# Side-chain substitutions in a minibinder against peptide deformylase

A cysteine marked the heart of this binding site. With two histidines, it holds the catalytic metal of the target, bacterial peptide deformylase, which removes the formyl group from new proteins.

Target sequence: MKRQVITTANEDKRLRQVSKEVKSFDKNLDQLIIDLSETLEAQTDPPGLGISAPQIGVLKRVFVAKIVNNRQNLSGKKVKSFVNPKIIKFSQKEVTILEGCLSVPELYGHVIRPAELDFESQNKNGRKTTAHYKGLPARIIQHEIDHLNGILFIDHVHDQNGKMFKVEKDKKGQEQFIELAYA

Starting binder, 66 residues: MIYFPPIQILAMAKEEAKKLGLGGEKKYSEEEIERIFSALLDKLESEEYYEYIRKLFEKVKNRLEK

In silico complex, binder last:
Amino acid sequence: MKRQVITTANEDKRLRQVSKEVKSFDKNLDQLIIDLSETLEAQTDPPGLGISAPQIGVLKRVFVAKIVNNRQNLSGKKVKSFVNPKIIKFSQKEVTILEGCLSVPELYGHVIRPAELDFESQNKNGRKTTAHYKGLPARIIQHEIDHLNGILFIDHVHDQNGKMFKVEKDKKGQEQFIELAYA
Amino acid sequence: MIYFPPIQILAMAKEEAKKLGLGGEKKYSEEEIERIFSALLDKLESEEYYEYIRKLFEKVKNRLEK
């Protein structure tokens, strides 16, 4: 079932809570993965790249994402599920990318993160895999794991003294980026 | 949910144009626009996501010349 995404405007504390490990690989987990996948796929303009369970009000350590291995049209790409995800190792090299999140509407900011990582997770049947990720997959994974710990990208922007931006529409309805100053 | 809306892609593309020495205030040639797109892809290390980024970039590329 497509679910409503919780945002900072909802005053829902679950967005800031630490999610619990999945201990039972059962029908409830299957349904959670379906709900996350359908919620992600319902975001089409622009298409979402990943979503975590707390964003739909479920405090379980589960996220789904569109992780691809070649040039593909992501609108047709099957969503992968990641249960009890754990980053094992971070690269020393870092990269700054402008991030946005559906749960933090109208705000964008520069976030510094490790460029690469080693990552362990379980599939929906409990089987563990470990893999190395770099580039946009590594960025997606780190962003979505943060949600499982109640961390939003704006926390990193603040802690790193990064630039923050707000999107506003002008009189013609065209979106504009406005840099925000720290108060 | 991480995503890259067209306005965010535009902001990143303008930054890459500036780094290339193209500026942000003139109309770009088709070749210059493709150089900006290539720099954006390289910044994101996102070759696997080429079609995703391309679709979003196409929505905003005409705004690079303001």

Nothing was measured in a laboratory: all structures were predicted, and each effect was judged by a computed score for the interface. Each variant was compared with the parent sequence, meaning the best design up to that point.

## Lys43Ala

Binder Lys43, in the second helix, donated a hydrogen bond to the backbone of target Thr96. Its substitution by alanine underperformed in silico. Ala43 had no steady contact, probably because a methyl group can neither reach as far as lysine nor donate that bond.

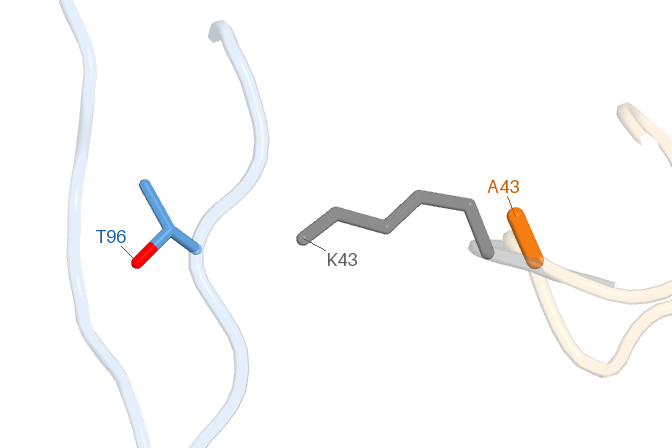
Lys43Ala beside target Thr96, with the old side chain gray, the new one orange and target residues blue, as in all close-ups. The close-ups each come from a single predicted structure, whose polar contacts are dashed; only those that persist from model to model count as bonds in the text.

## Phe4Leu, Pro6Arg and Glu48His

Binder Phe4 packed against target Leu49, Ile97 and Leu136, Pro6 against target Pro46, and Glu48 against target Val68 and Asn70. The variant was inferior by the score. Arg6 formed salt bridges with target Asp45 and Glu175, but Leu4 only grazed its neighbors and His48 kept just target Val68. Lost packing may have outweighed the new charge pairs.

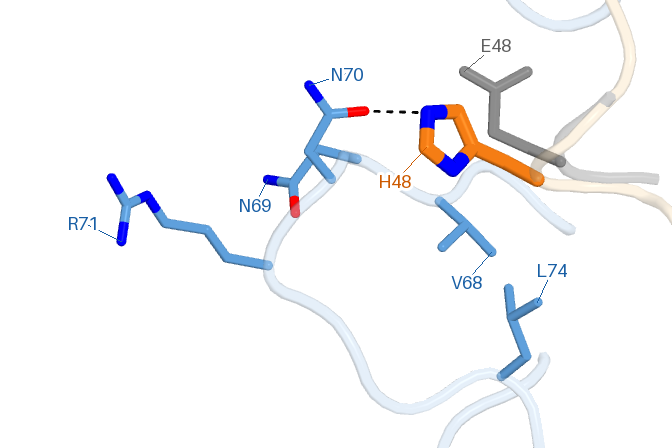
Glu48His near target Val68, Asn70 and Arg71.

## Tyr52Asn

In the binder's third helix, Tyr52 lay against target Pro47 and Leu49 and hydrogen-bonded to the Pro47 backbone. Predicted affinity decreased sharply with asparagine, and the binder could not be placed reliably. Tyrosine offers a broad ring with a distant hydroxyl, and the short, polar asparagine presumably replaced neither.

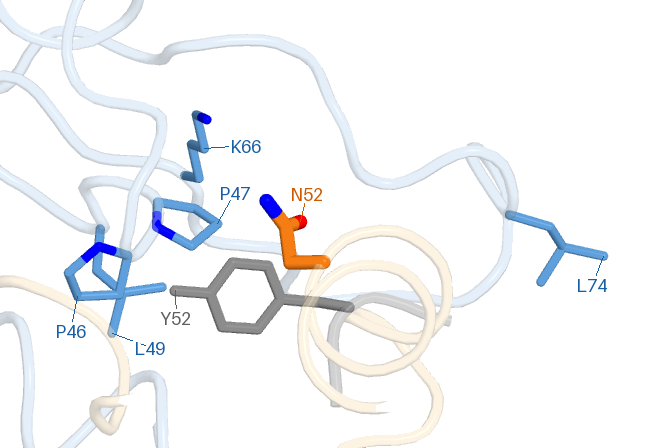
Tyr52Asn near target Pro46, Pro47 and Leu49.

## Ile2Leu, Tyr3Met and Ile7Leu

Binder Ile2 packed on target Leu49, Ile140 and His143, pairing its backbone with target Leu49 and Gly50. Tyr3 covered target Pro46 and Gly100 through Leu102, including the site's cysteine, Cys101. Ile7 met target Val167, Glu175 and Phe177.

The calculation disfavored the combination. Met3 and Leu7 preserved their predecessors' contacts. Leu2 reached target Glu99 and Arg139 but lost the Leu49 packing and Gly50 bond, suggesting an altered fit, although no substitution was isolated.

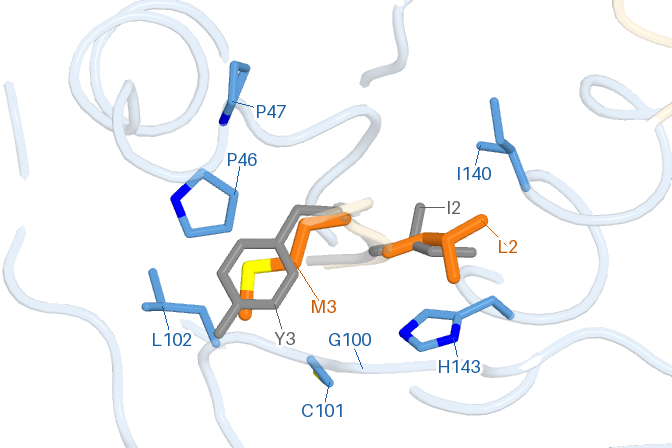
Ile2Leu and Tyr3Met among target Pro46, Cys101, Ile140 and His143.

## Ile7Thr, Tyr50Phe and Lys59Ala

Binder Ile7 rested on the target patch around Phe177, Tyr50 packed on target Arg71, and Lys59 formed a salt bridge with target Asp45. Together, the substitutions were predicted to be strongly deleterious, leaving no trustworthy binding mode. Added polarity at position 7, the missing hydroxyl at 50 and the lost charge at 59 could each have contributed.

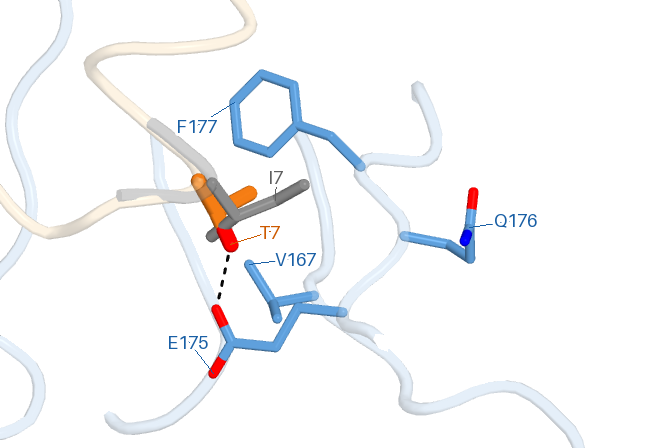
Ile7Thr facing target Val167, Glu175 and Phe177.

## Met12Ala and Leu44Lys

Binder Met12 touched target Leu98, while Leu44 packed on target Ile97 and shared a backbone hydrogen bond with target Leu136. This variant was far inferior by the score, and its placement was uncertain. Shortening one hydrophobic side chain and charging the other plausibly left the target's nonpolar surface poorly covered.

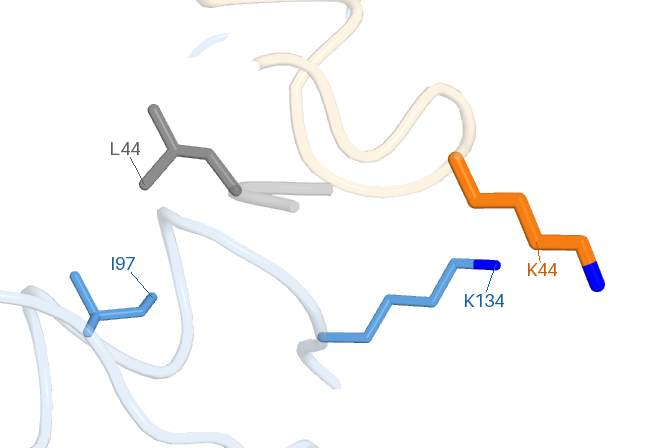
Leu44Lys, laid onto the parent's pose, near target Ile97 and Lys134.

## Ile2Val

Valine removed one carbon from binder Ile2, which sat among target Leu49, Ile140 and His143. Predicted affinity decreased. Val2 merely brushed target Gly48 and Gly100, without the former backbone bonds. The smaller side chain apparently could not keep this segment seated in the pocket.

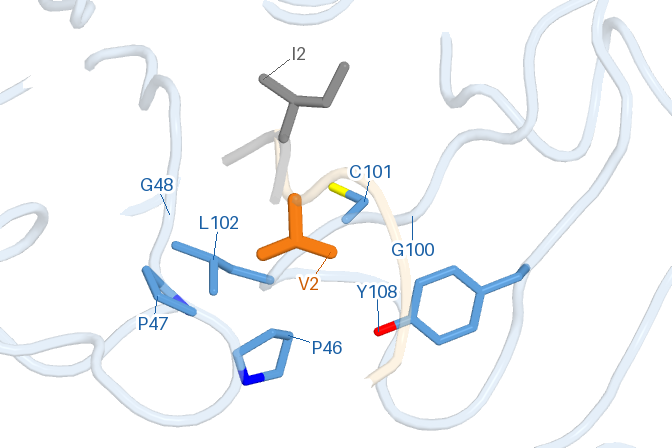
Ile2Val near target Gly48, Gly100 and Cys101.

## Glu45Asp

Binder Glu45, in the loop after the second helix, formed a salt bridge with target Lys93 and packed on target Gly135. Aspartate outperformed it in silico, and this variant became the parent sequence. Asp45 retained the packing but lost the salt bridge, so the contacts did not explain the gain.

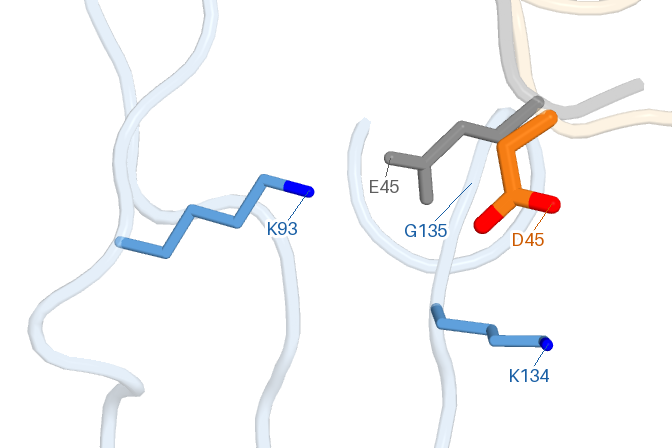
Glu45Asp beside target Lys93, Lys134 and Gly135.

## Met1Val, Met12Leu and Glu48His

Binder Met1 extended among target Leu40, Gln43, Gly48, Gly50, Ile51 and Leu102. Met12 touched target Leu98, and Glu48 touched target Val68. The calculation strongly disfavored the variant.

Val1 gained backbone hydrogen bonds but no longer reached target Leu40, Gln43 or Gly48. Leu12 lost steady contact, whereas His48 still met target Val68. The length and flexibility of one or both methionines probably mattered.

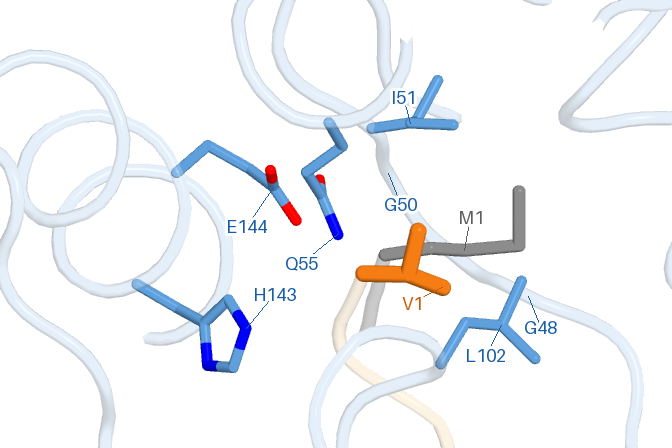
Met1Val among target Gly50, Ile51, Gln55 and Leu102.

## Lys43Asp and Lys66Phe

In this parent, binder Lys43 packed on target Val95 and bonded to the target Thr96 backbone, while the binder's terminal Lys66 had no steady partner. Predicted affinity decreased steeply, and no dependable pose emerged. Aspartate, like alanine earlier, lacks lysine's reach and donor group, a likely cause, though Phe66 may have contributed.

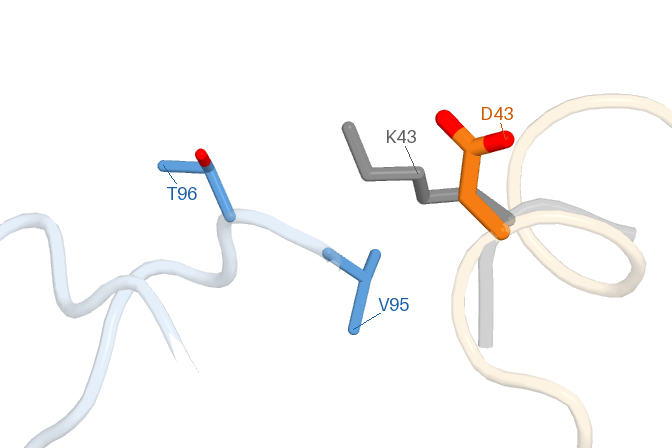
Lys43Asp, laid onto the parent's pose, beside target Val95 and Thr96.

## Ile2Ala, Phe4Tyr and Glu51Asp

Binder Ile2 occupied the pocket by target Ile140, Phe4 packed on target Leu49 and Leu136, and Glu51 grazed target Asn73. The variant underperformed badly in silico, and the binder shifted. Ala2 kept none of its pocket contacts, bonding instead to the target Gly100 backbone. Tyr4 moved to target Leu98, and Asp51 grazed target Ser75. As with valine, an underfilled pocket was a plausible cause.

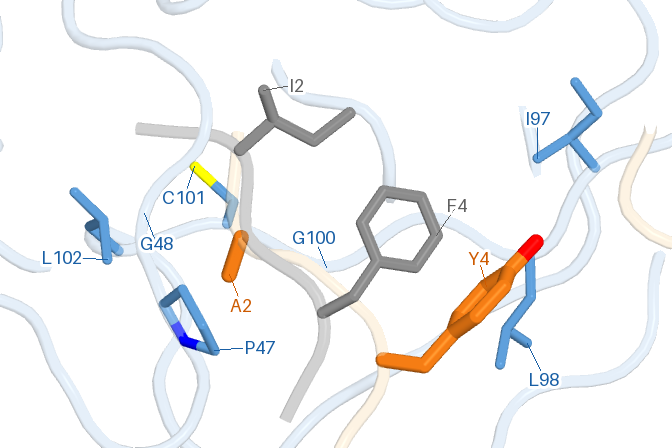
Ile2Ala and Phe4Tyr near target Ile97, Leu98 and Gly100.

## Ile2Phe and Lys66Glu

Binder Ile2 again lay against target Leu49, Ile140 and His143, and binder Lys66 lacked a steady contact. The pair of substitutions was predicted to be beneficial, and both were carried forward.

Phe2 preserved isoleucine's packing and backbone bonds and also reached target Leu136 and Arg139. Glu66 only skimmed target Gln174. Fuller occupation of the pocket by the ring was the likelier explanation, but neither substitution was tested alone.

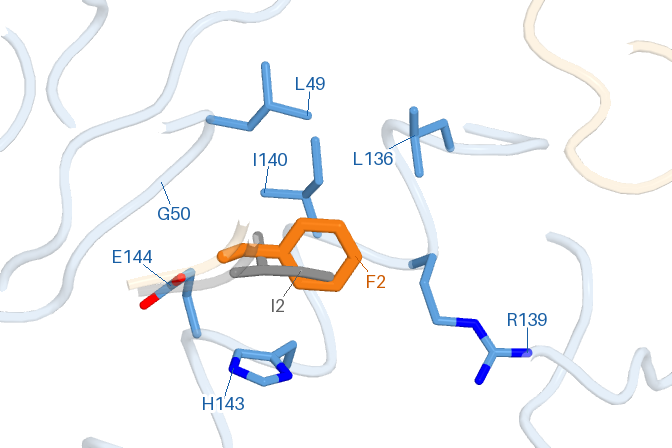
Ile2Phe among target Leu49, Leu136, Arg139, Ile140 and His143.

## Tyr3Ile, Arg63Tyr and Glu66Lys

Binder Tyr3 now packed on target Gln43, Pro46 and Leu102. Arg63 touched target Gln174 and bonded to the target Glu175 backbone, while Glu66 lay lightly against target Gln174. By the score, the variant was much inferior.

Ile3 gained contacts with target Gly100 and Cys101 but lost target Gln43. Tyr63 lacked the hydrogen bond, Lys66 had no partner, and binder Gln8 lost its bond to target Leu98. These scattered losses may have acted together.

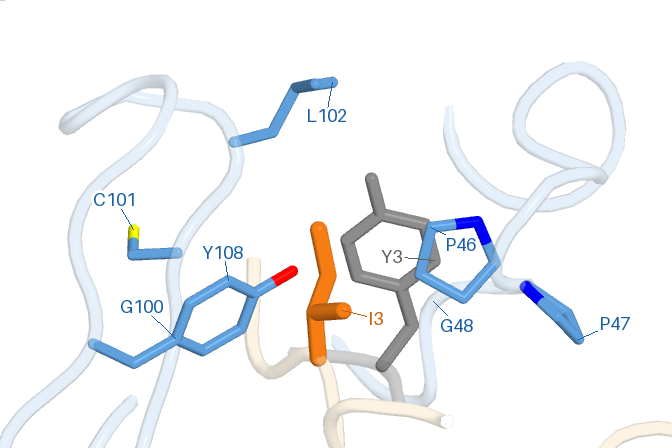
Tyr3Ile near target Pro46, Gly100, Cys101 and Leu102.

## Pro5Ser, Ile33Tyr and Glu48Gly

Binder Pro5 packed on target Tyr108, Ile33 had no steady target contact, and Glu48 lay against target Val68, Asn69, Asn70 and Pro137. Predicted affinity increased, and all three substitutions entered the parent sequence.

Ser5 hydrogen-bonded to target Tyr108 and packed on target Pro46. Tyr33 stayed off the interface, and Gly48 made only glancing contacts. Serine's hydroxyl or glycine's flexibility may have helped, but the credit could not be divided.

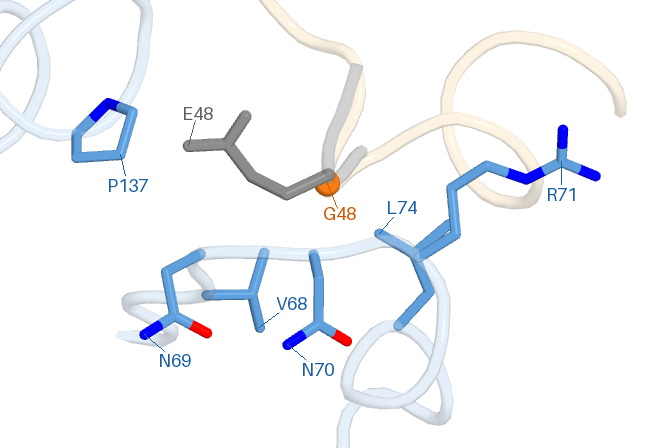
Glu48Gly beside target Val68, Asn70, Arg71 and Leu74.

## Glu51Asp

Binder Glu51, in the third helix, had no steady partner in this parent. The substitution was predicted to be neutral and was not kept. Asp51 scarcely reached target Asn73, consistent with a peripheral position that accepted either acid.

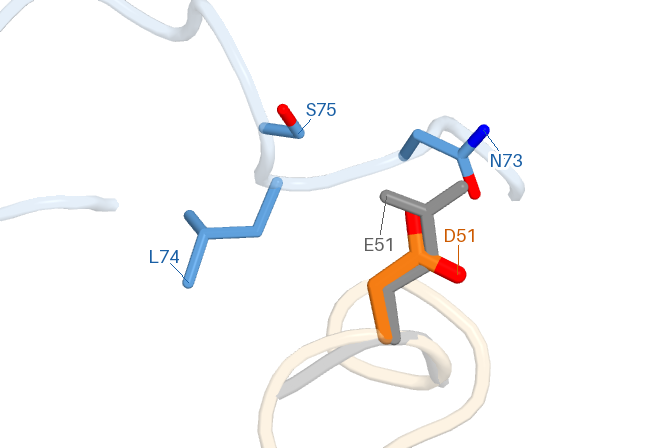
Glu51Asp near target Asn73, Leu74 and Ser75.

## The resulting design

The best design carried Ile2Phe, Pro5Ser, Ile33Tyr, Glu45Asp, Glu48Gly and Lys66Glu. It far outperformed the starting binder in silico, with a confidently predicted interface.

Final binder: MFYFSPIQILAMAKEEAKKLGLGGEKKYSEEEYERIFSALLDKLDSEGYYEYIRKLFEKVKNRLEE

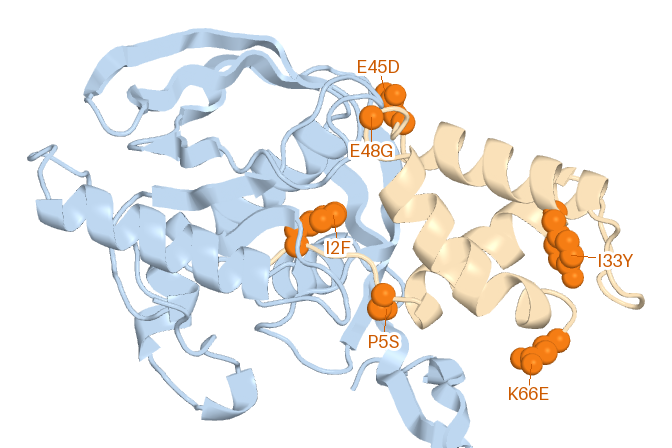
The final complex, with the target pale blue, the binder pale orange and side chains that differ from the start as orange spheres.

## What the target wanted from a binder

The predictions favored an N-terminus seated beside target Cys101. Its best form had a long, flexible Met1 reaching target Leu40 and a large aromatic Phe2 against target Ile140 and His143, with backbone bonds to target Leu49 and Gly50. Binder Tyr3 and Phe4 added packing, and Ser5 offered a hydroxyl to target Tyr108.

Further out, single substitutions supported a long donor at binder position 43, tyrosine at 52 and aspartate over glutamate at 45. Combined substitutions suggested keeping hydrophobic binder residues at 7, 12 and 44, facing target Phe177, Leu98 and Ile97, respectively. Binder Tyr49 packed broadly around target Leu136 but was never varied.

The calculations argued against shrinking binder positions 2, 43 and 52 and, less directly, against shortening Met1 or making the hydrophobic contacts polar. Salt bridges were a poor guide to predicted affinity, and well-filled pockets with intact backbone hydrogen bonds appeared to be a better one.